# Designing a minibinder against an HTH marR-type domain-containing protein

The target was an HTH marR-type domain-containing protein from Actinomycetes.

Target sequence: MSSETPSIAHDGRHSKEAELRRQLGAEVRALQSATDAVDAATAERLGINRTDLHCLDVLTQRDSAAPSELAAALGLTTGSVTAMLDRLARLGYLTREPDPQDRRKSVVRATEETRRGAADLYGPLAEEGAALMARYSLPELELLVDFLRRNRELQERHAERLRERAG

Starting binder sequence: MSELEKELKRIREQFEREVRSAYFIYRERLESGEVSDEEALKLLKEDLNAALMRYADRVFRAVRAAQ

Predicted complex (target, then binder):
Amino acid sequence: MSSETPSIAHDGRHSKEAELRRQLGAEVRALQSATDAVDAATAERLGINRTDLHCLDVLTQRDSAAPSELAAALGLTTGSVTAMLDRLARLGYLTREPDPQDRRKSVVRATEETRRGAADLYGPLAEEGAALMARYSLPELELLVDFLRRNRELQERHAERLRERAG
Amino acid sequence: MSELEKELKRIREQFEREVRSAYFIYRERLESGEVSDEEALKLLKEDLNAALMRYADRVFRAVRAAQ
């Protein structure tokens, strides 16, 4: 009788592990929903669509990008990217210029107003995020980076599988 | 240089980039043939007018903020 319960600590560890795994999954889904809400509010405030916002997000993270790099990052055709870039340039969100290394190519840059506007909109979130991250040790941050990277890769693989089935 | 002078310099430089961008897009339209040369020119004029209006607004706001 008593020998059948010596595993209580072991069983409790498995039950806690299962609960934490459920909580991680729930938090990942909740974070995705919260991020979607921020993106939707931002796009509405800027008077652009979600793909336009994604383009500007890529550009504000970089000094510049080629149209082909934007097409790949956004999952768009060349024609769709060109139309989007021309519209966003007309609105004053980005510029297109010849590549200084090869004038037959072009580079795309967010305008100063776009970069400043992004800082105003996301500045409070970035400050609060930095404060949040300060609560974690270096090994804990490394674990978080690893988990988030692996989860992103998992999602990207699944998205590709879904696109292949629809094709 | 004063803070206003620095801001006006940034505004002018951004306007110059927007003008170059409008001209680059115009040349691409001419090369593609997707629109007529007349329509490409019309679109260039519209893009330049948009850039000029943004420039004027930015200058006005910068001067008002400096008092």

All structures and binding outcomes described here were computed predictions, and none was measured in an experiment.

## 1. D47E

Changing the binder's second helix by D47E lowered predicted affinity, so the starting design was retained. D47 had formed a salt bridge with target R90, whereas the variant could not be placed reliably on the target. Glutamate has the same charge and one more methylene group, which suggested that reach mattered here as well as charge.

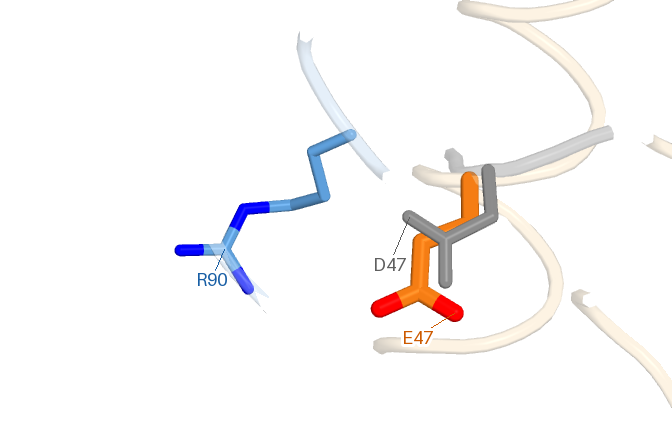
D47E beside target R90, with the old side chain in gray, the new one in orange and the target in blue. The close-ups each come from a single predicted structure, whose polar contacts are dashed; the discussion ignores those that don't recur across predictions.

## 2. E28Q

With E28Q, in the first helix, the design was expected to be a stronger binder, and the change was kept. E28 had made a salt bridge with target R96; the neutral amide of Q28 instead hydrogen-bonded to the backbone of target R104. Elsewhere, binder R54 gained contact with target L91, binder R29 came near the like charge of target R96, and binder R20 lost its salt bridge with target E97. The new hydrogen bond and packing may have outweighed the lost charge pairs, which often contribute little when exposed to water.

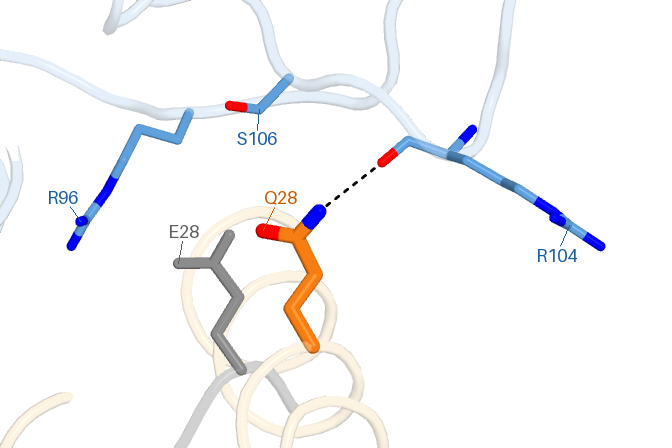
E28Q with target R96, R104 and S106.

## 3. F24L+E46A

Predicted affinity was much lower for F24L+E46A than for the best design so far, and both changes were dropped. In the first helix, the F24 ring had rested against target R96, E97, P98 and S106; in the second, E46 had paired with target R90. The variant had no dependable binding position. Loss of the ring, the salt bridge or both could have been responsible.

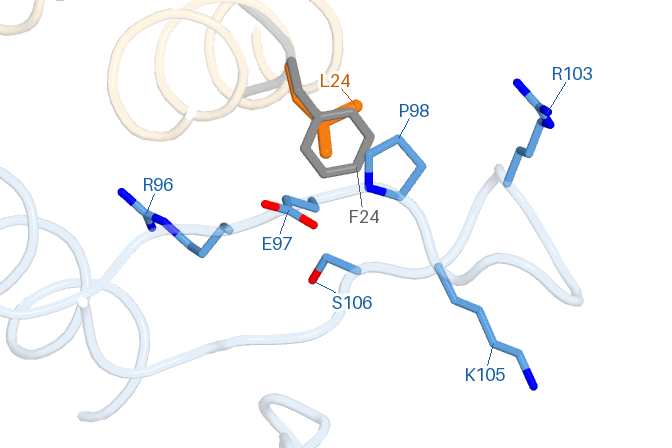
F24L overlaid on the earlier pose, with target R96, E97, P98 and S106.

## 4. D47W

The D47W variant was expected to be a much weaker binder and was set aside. Tryptophan still lay against target R90, but it could not form the salt bridge that aspartate had made. A large aromatic surface was apparently no substitute for a small, complementary charge.

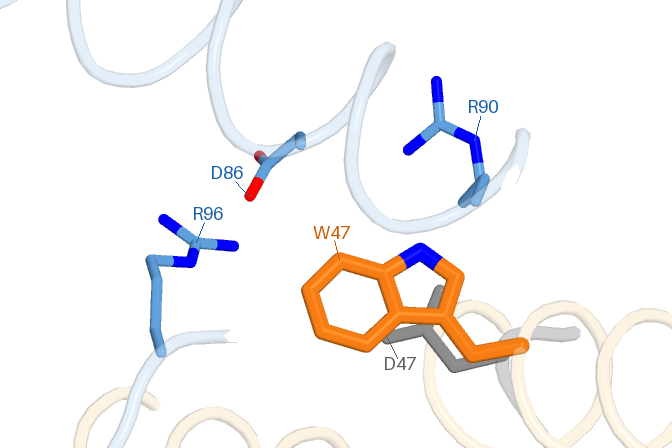
D47W near target D86, R90 and R96.

## 5. F24M+R58K

Together, F24M+R58K lowered predicted affinity sharply, and neither was kept. F24 had covered the patch around target P98, while R58, in the second helix, had lain along target E113 and formed a salt bridge with it. The variant's placement was uncertain. Methionine preserved hydrophobicity and lysine preserved charge, so shape probably mattered at one position at least.

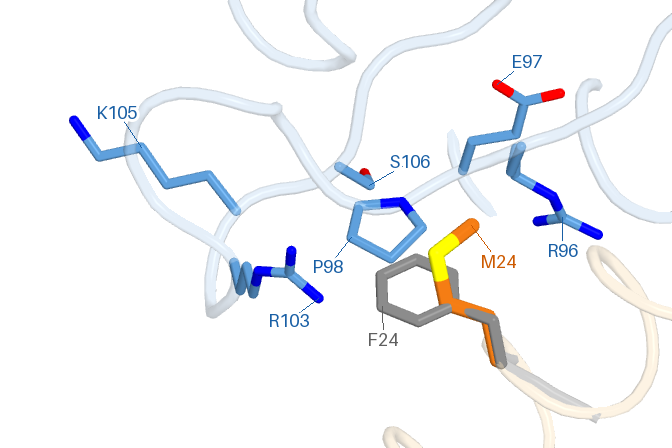
F24M superimposed on the earlier pose, with target R96, E97, P98 and S106.

## 6. I25Y

I25Y, in the first helix, gave a much lower predicted affinity and was discarded. Isoleucine had nestled against target R96, whose side chain offers a hydrocarbon stem as well as a charge. With tyrosine, no clear binding arrangement emerged, perhaps because the larger ring did not fit.

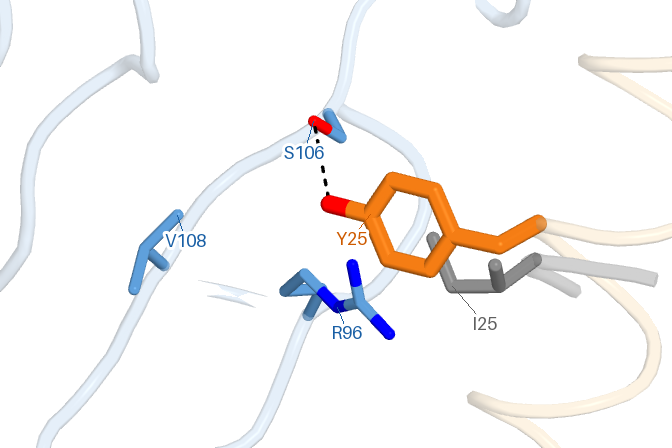
I25Y with target R96, S106 and V108.

## 7. I25D+R58H

The design carrying I25D+R58H was expected to be a far weaker binder and was not pursued. The changes replaced a hydrophobic neighbour of target R96 with an acid, and the partner of target E113 with a shorter, mostly neutral side chain. The resulting complex was too uncertain to read, and the two effects could not be separated.

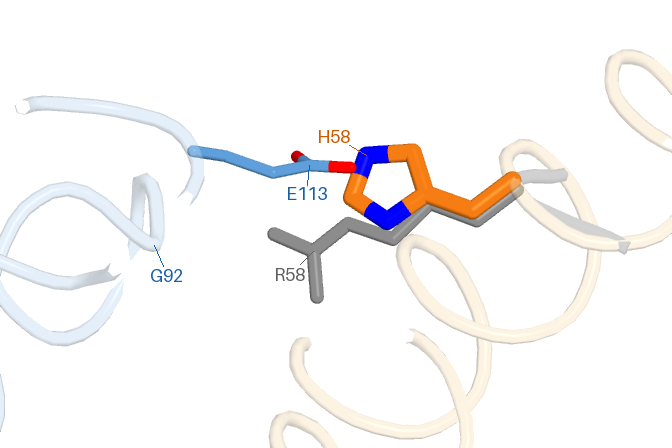
R58H overlaid on the earlier pose, beside target G92 and E113.

## 8. R54N

Predicted affinity was higher with R54N, in the second helix, and this change joined E28Q in the best design so far. Asparagine kept the hydrogen bond to the backbone of target R90 but gave up arginine's packing against target L91 and G92.

Nearby, binder R58 gained a hydrogen bond to the backbone of target G92, and binder R61 gained a salt bridge with target E113. Binder R29 also approached the like charge of target R90, and binder S21 lost contact with target T95. A smaller, uncharged residue at 54 may have let the second helix settle more favorably.

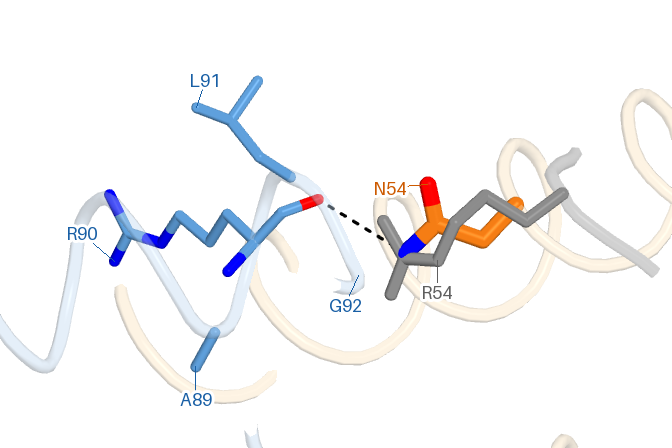
R54N with target A89, R90, L91 and G92.

## 9. F24R

F24R made predicted affinity much lower, so phenylalanine stayed. Its ring had contacted target E97, P98 and S106, and the arginine variant found no convincing position on the target. This step changed F24 alone, giving more direct evidence that the patch suited a flat, nonpolar ring, in keeping with steps 3 and 5.

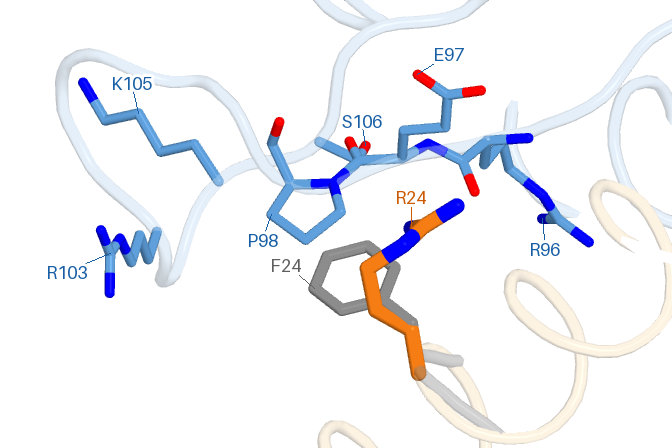
F24R placed on the earlier pose, with target R96, E97, P98 and S106.

## 10. R10Q

R10Q, in the first helix, was expected to give a weaker binder and was left out. R10 had sat close to the positive charge of target R116, while Q10 made no persistent contact with the target. Removing an apparent repulsion therefore did not help, a result the contacts did not explain.

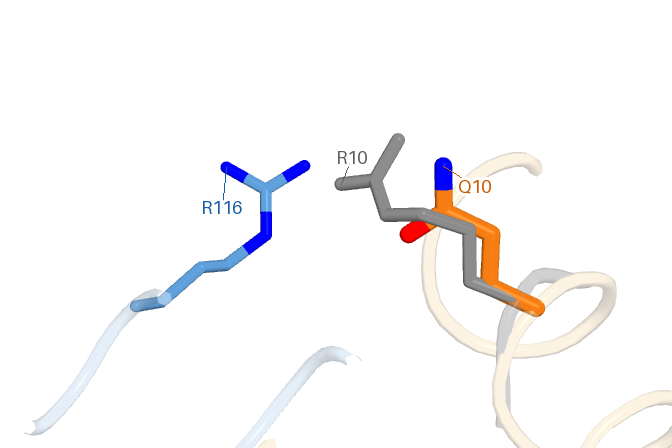
R10Q beside target R116.

## 11. Q14L+E46L

The pair Q14L+E46L raised predicted affinity, and both changes were carried forward. In the first helix, L14 lay against target T111, as glutamine had. L46 only grazed target R90, giving up the salt bridge made by E46. Meanwhile, binder R17 gained packing against target T95 and a salt bridge with target E97.

Leucine may have suited the methyl group of target T111, but neither change was tried alone, so neither could take the credit. The E46 salt bridge was at least dispensable in this combination.

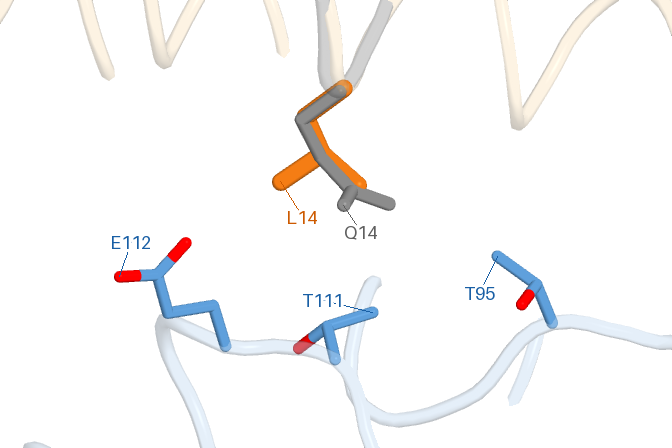
Q14L with target T95, T111 and E112.

## 12. D47K

Predicted affinity fell steeply with D47K, which was rejected. The change put a positive charge where aspartate had paired with target R90, and the binder no longer had a well-defined placement. Repulsion probably added to the loss of the short acid that steps 1 and 4 had also favored.

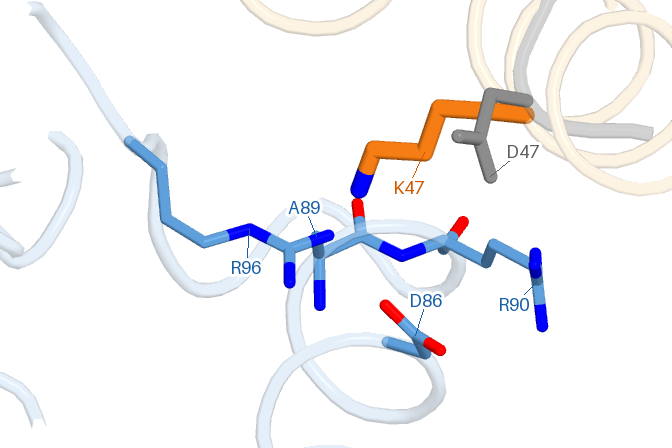
D47K overlaid on the earlier pose, near target D86, A89, R90 and R96.

## 13. R58Y

The R58Y variant was expected to be a much weaker binder, and arginine was retained. R58 had hydrogen-bonded to the backbone of target G92 while meeting target E113 through both packing and a salt bridge. No trustworthy arrangement was found with tyrosine. Arginine's long stem and charged, hydrogen-donating tip seemed hard to replace here.

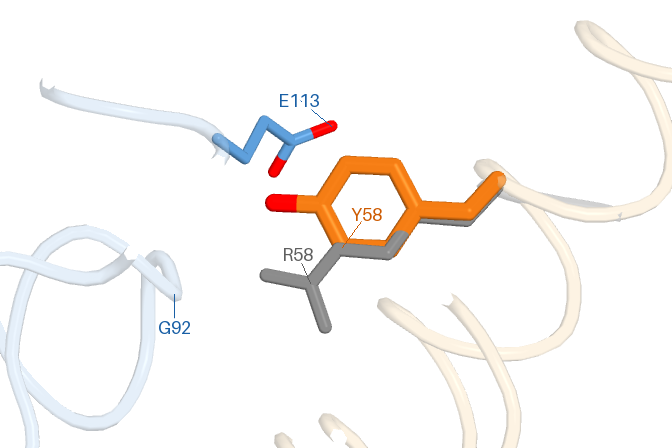
R58Y superimposed on the earlier pose, with target G92 and E113.

## 14. N54L

N54L left predicted affinity about unchanged, and the best design so far kept asparagine. Leucine lost the hydrogen bond to the backbone of target R90 but leaned against target L91 and G92. That bond was thus not essential, and what the two residues shared, modest size and no charge, may have mattered more.

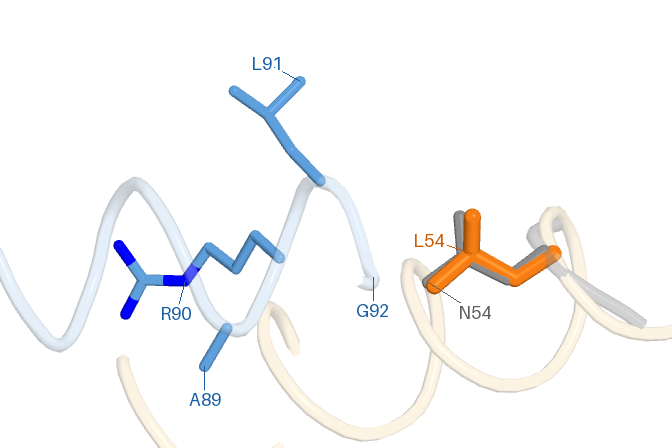
N54L beside target A89, R90, L91 and G92.

## 15. E18N

With E18N, in the first helix, predicted affinity was lower, and the change was dropped. E18 had only brushed target G92 and T95, and N18 made similarly light contact with T95. However, binder L14 lost its packing against target T111, as did binder R17 against target T95. The cost may have come indirectly, through the positioning of these neighbours.

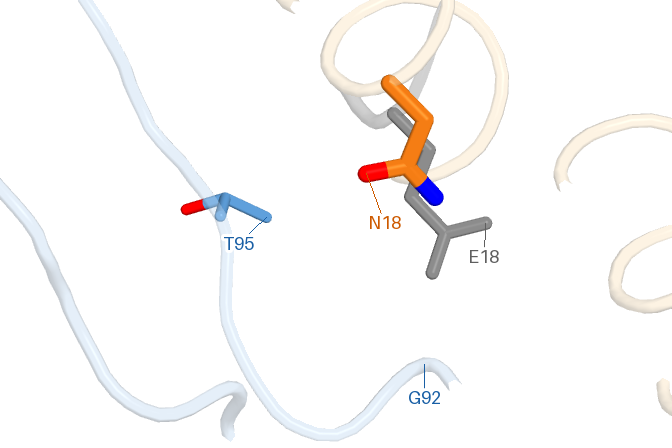
E18N with target G92 and T95.

## 16. F24R

F24R, now made in the design containing Q14L+E46L, was again expected to give a far weaker binder and was not kept. Phenylalanine had lain across target R96, E97, P98 and S106, and with arginine the binding position was unresolved. The contacts gained by binder R17 apparently could not make up for the ring.

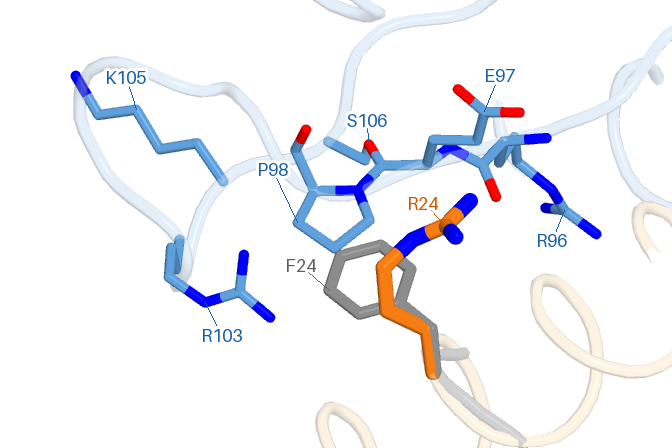
F24R overlaid on the earlier pose, among target R96, E97, P98, R103, K105 and S106.

## 17. S21Y

Predicted affinity was much lower after S21Y, in the first helix, so serine remained. Its hydroxyl had been positioned close to the target, with S21 hydrogen-bonding to the backbone of target R96. The tyrosine variant could not be positioned with confidence. So close an approach to the target's strand probably left little room for a ring.

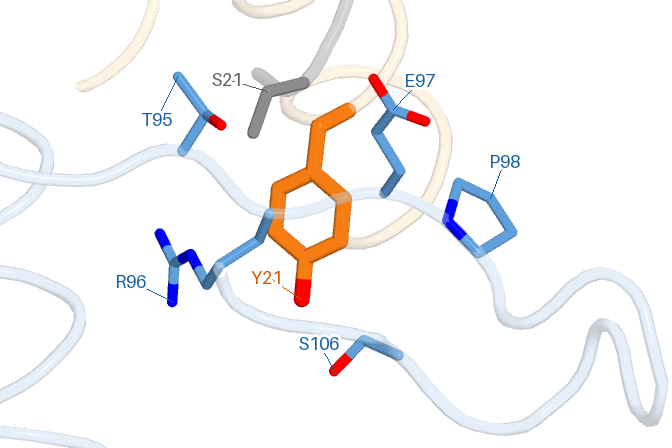
S21Y with target T95, R96, E97, P98 and S106.

## 18. L43K

The design with L43K, in the second helix, was expected to bind about as well as the best design so far, and the change was not adopted. Leucine had made only glancing contact with target R90. Lysine formed a salt bridge with target D86 but also sat near the positive charge of R90. In addition, binder L46 settled against target R90, and binder R29 was no longer close to that residue. The gains and costs may have cancelled.

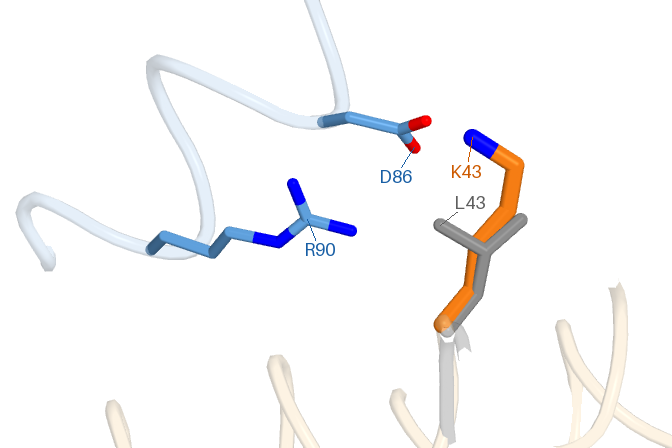
L43K with target D86 and R90.

## 19. A50E

A50E, in the second helix, greatly lowered predicted affinity and was discarded. Alanine had fitted against target R90, whereas the variant had no reliable bound arrangement. Although glutamate offered an opposite charge, there may have been space for little more than a methyl group.

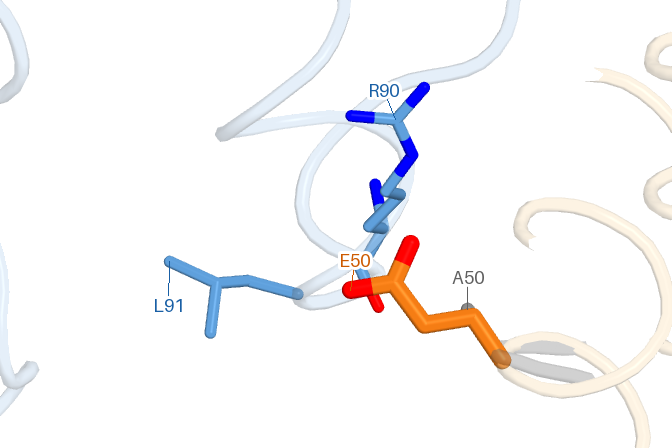
A50E placed on the earlier pose, beside target R90 and L91.

## The final design

The best design overall came from step 11 and carried Q14L+E28Q+E46L+R54N. It was expected to be a much stronger binder than the starting design, although its interface was predicted with only moderate confidence.

Final binder sequence: MSELEKELKRIRELFEREVRSAYFIYRQRLESGEVSDEEALKLLKLDLNAALMNYADRVFRAVRAAQ

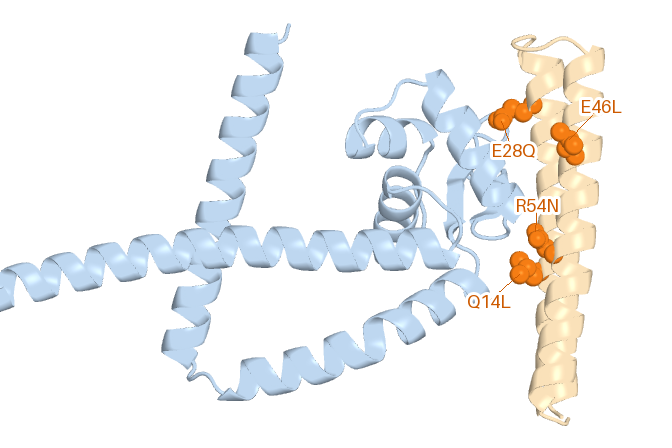
The whole final complex, with the target in pale blue, the binder in pale orange and the side chains changed by Q14L+E28Q+E46L+R54N as orange spheres.

## What this target wanted from a binder

On the binder's first helix, the predictions favored a close fit to the target's strand from T95 to P98: an aromatic ring at F24, a branched hydrophobic residue at I25 and a small hydrogen-bonding residue at S21, with R17 pairing with target E97. Neutral glutamine was preferred to glutamate at 28. Binder R10 and E18 were worth keeping despite unpromising direct contacts.

On the second helix, the predictions favored a short acid at D47 and a small residue at A50, both facing target R90, and arginine at 58, facing target G92 and E113. Position 54 accepted a modest, uncharged side chain, either asparagine or leucine. Leucines at binder positions 14 and 46 were favored as a pair.

The changes to avoid, according to the predictions, were added bulk at binder positions 21, 25 and 50, a longer or positive side chain at 47, and replacement of F24 or R58. Charge pairing alone was a poor guide: predicted affinity rose in steps that removed salt bridges at 28 and 46, and stayed level when one was added at 43.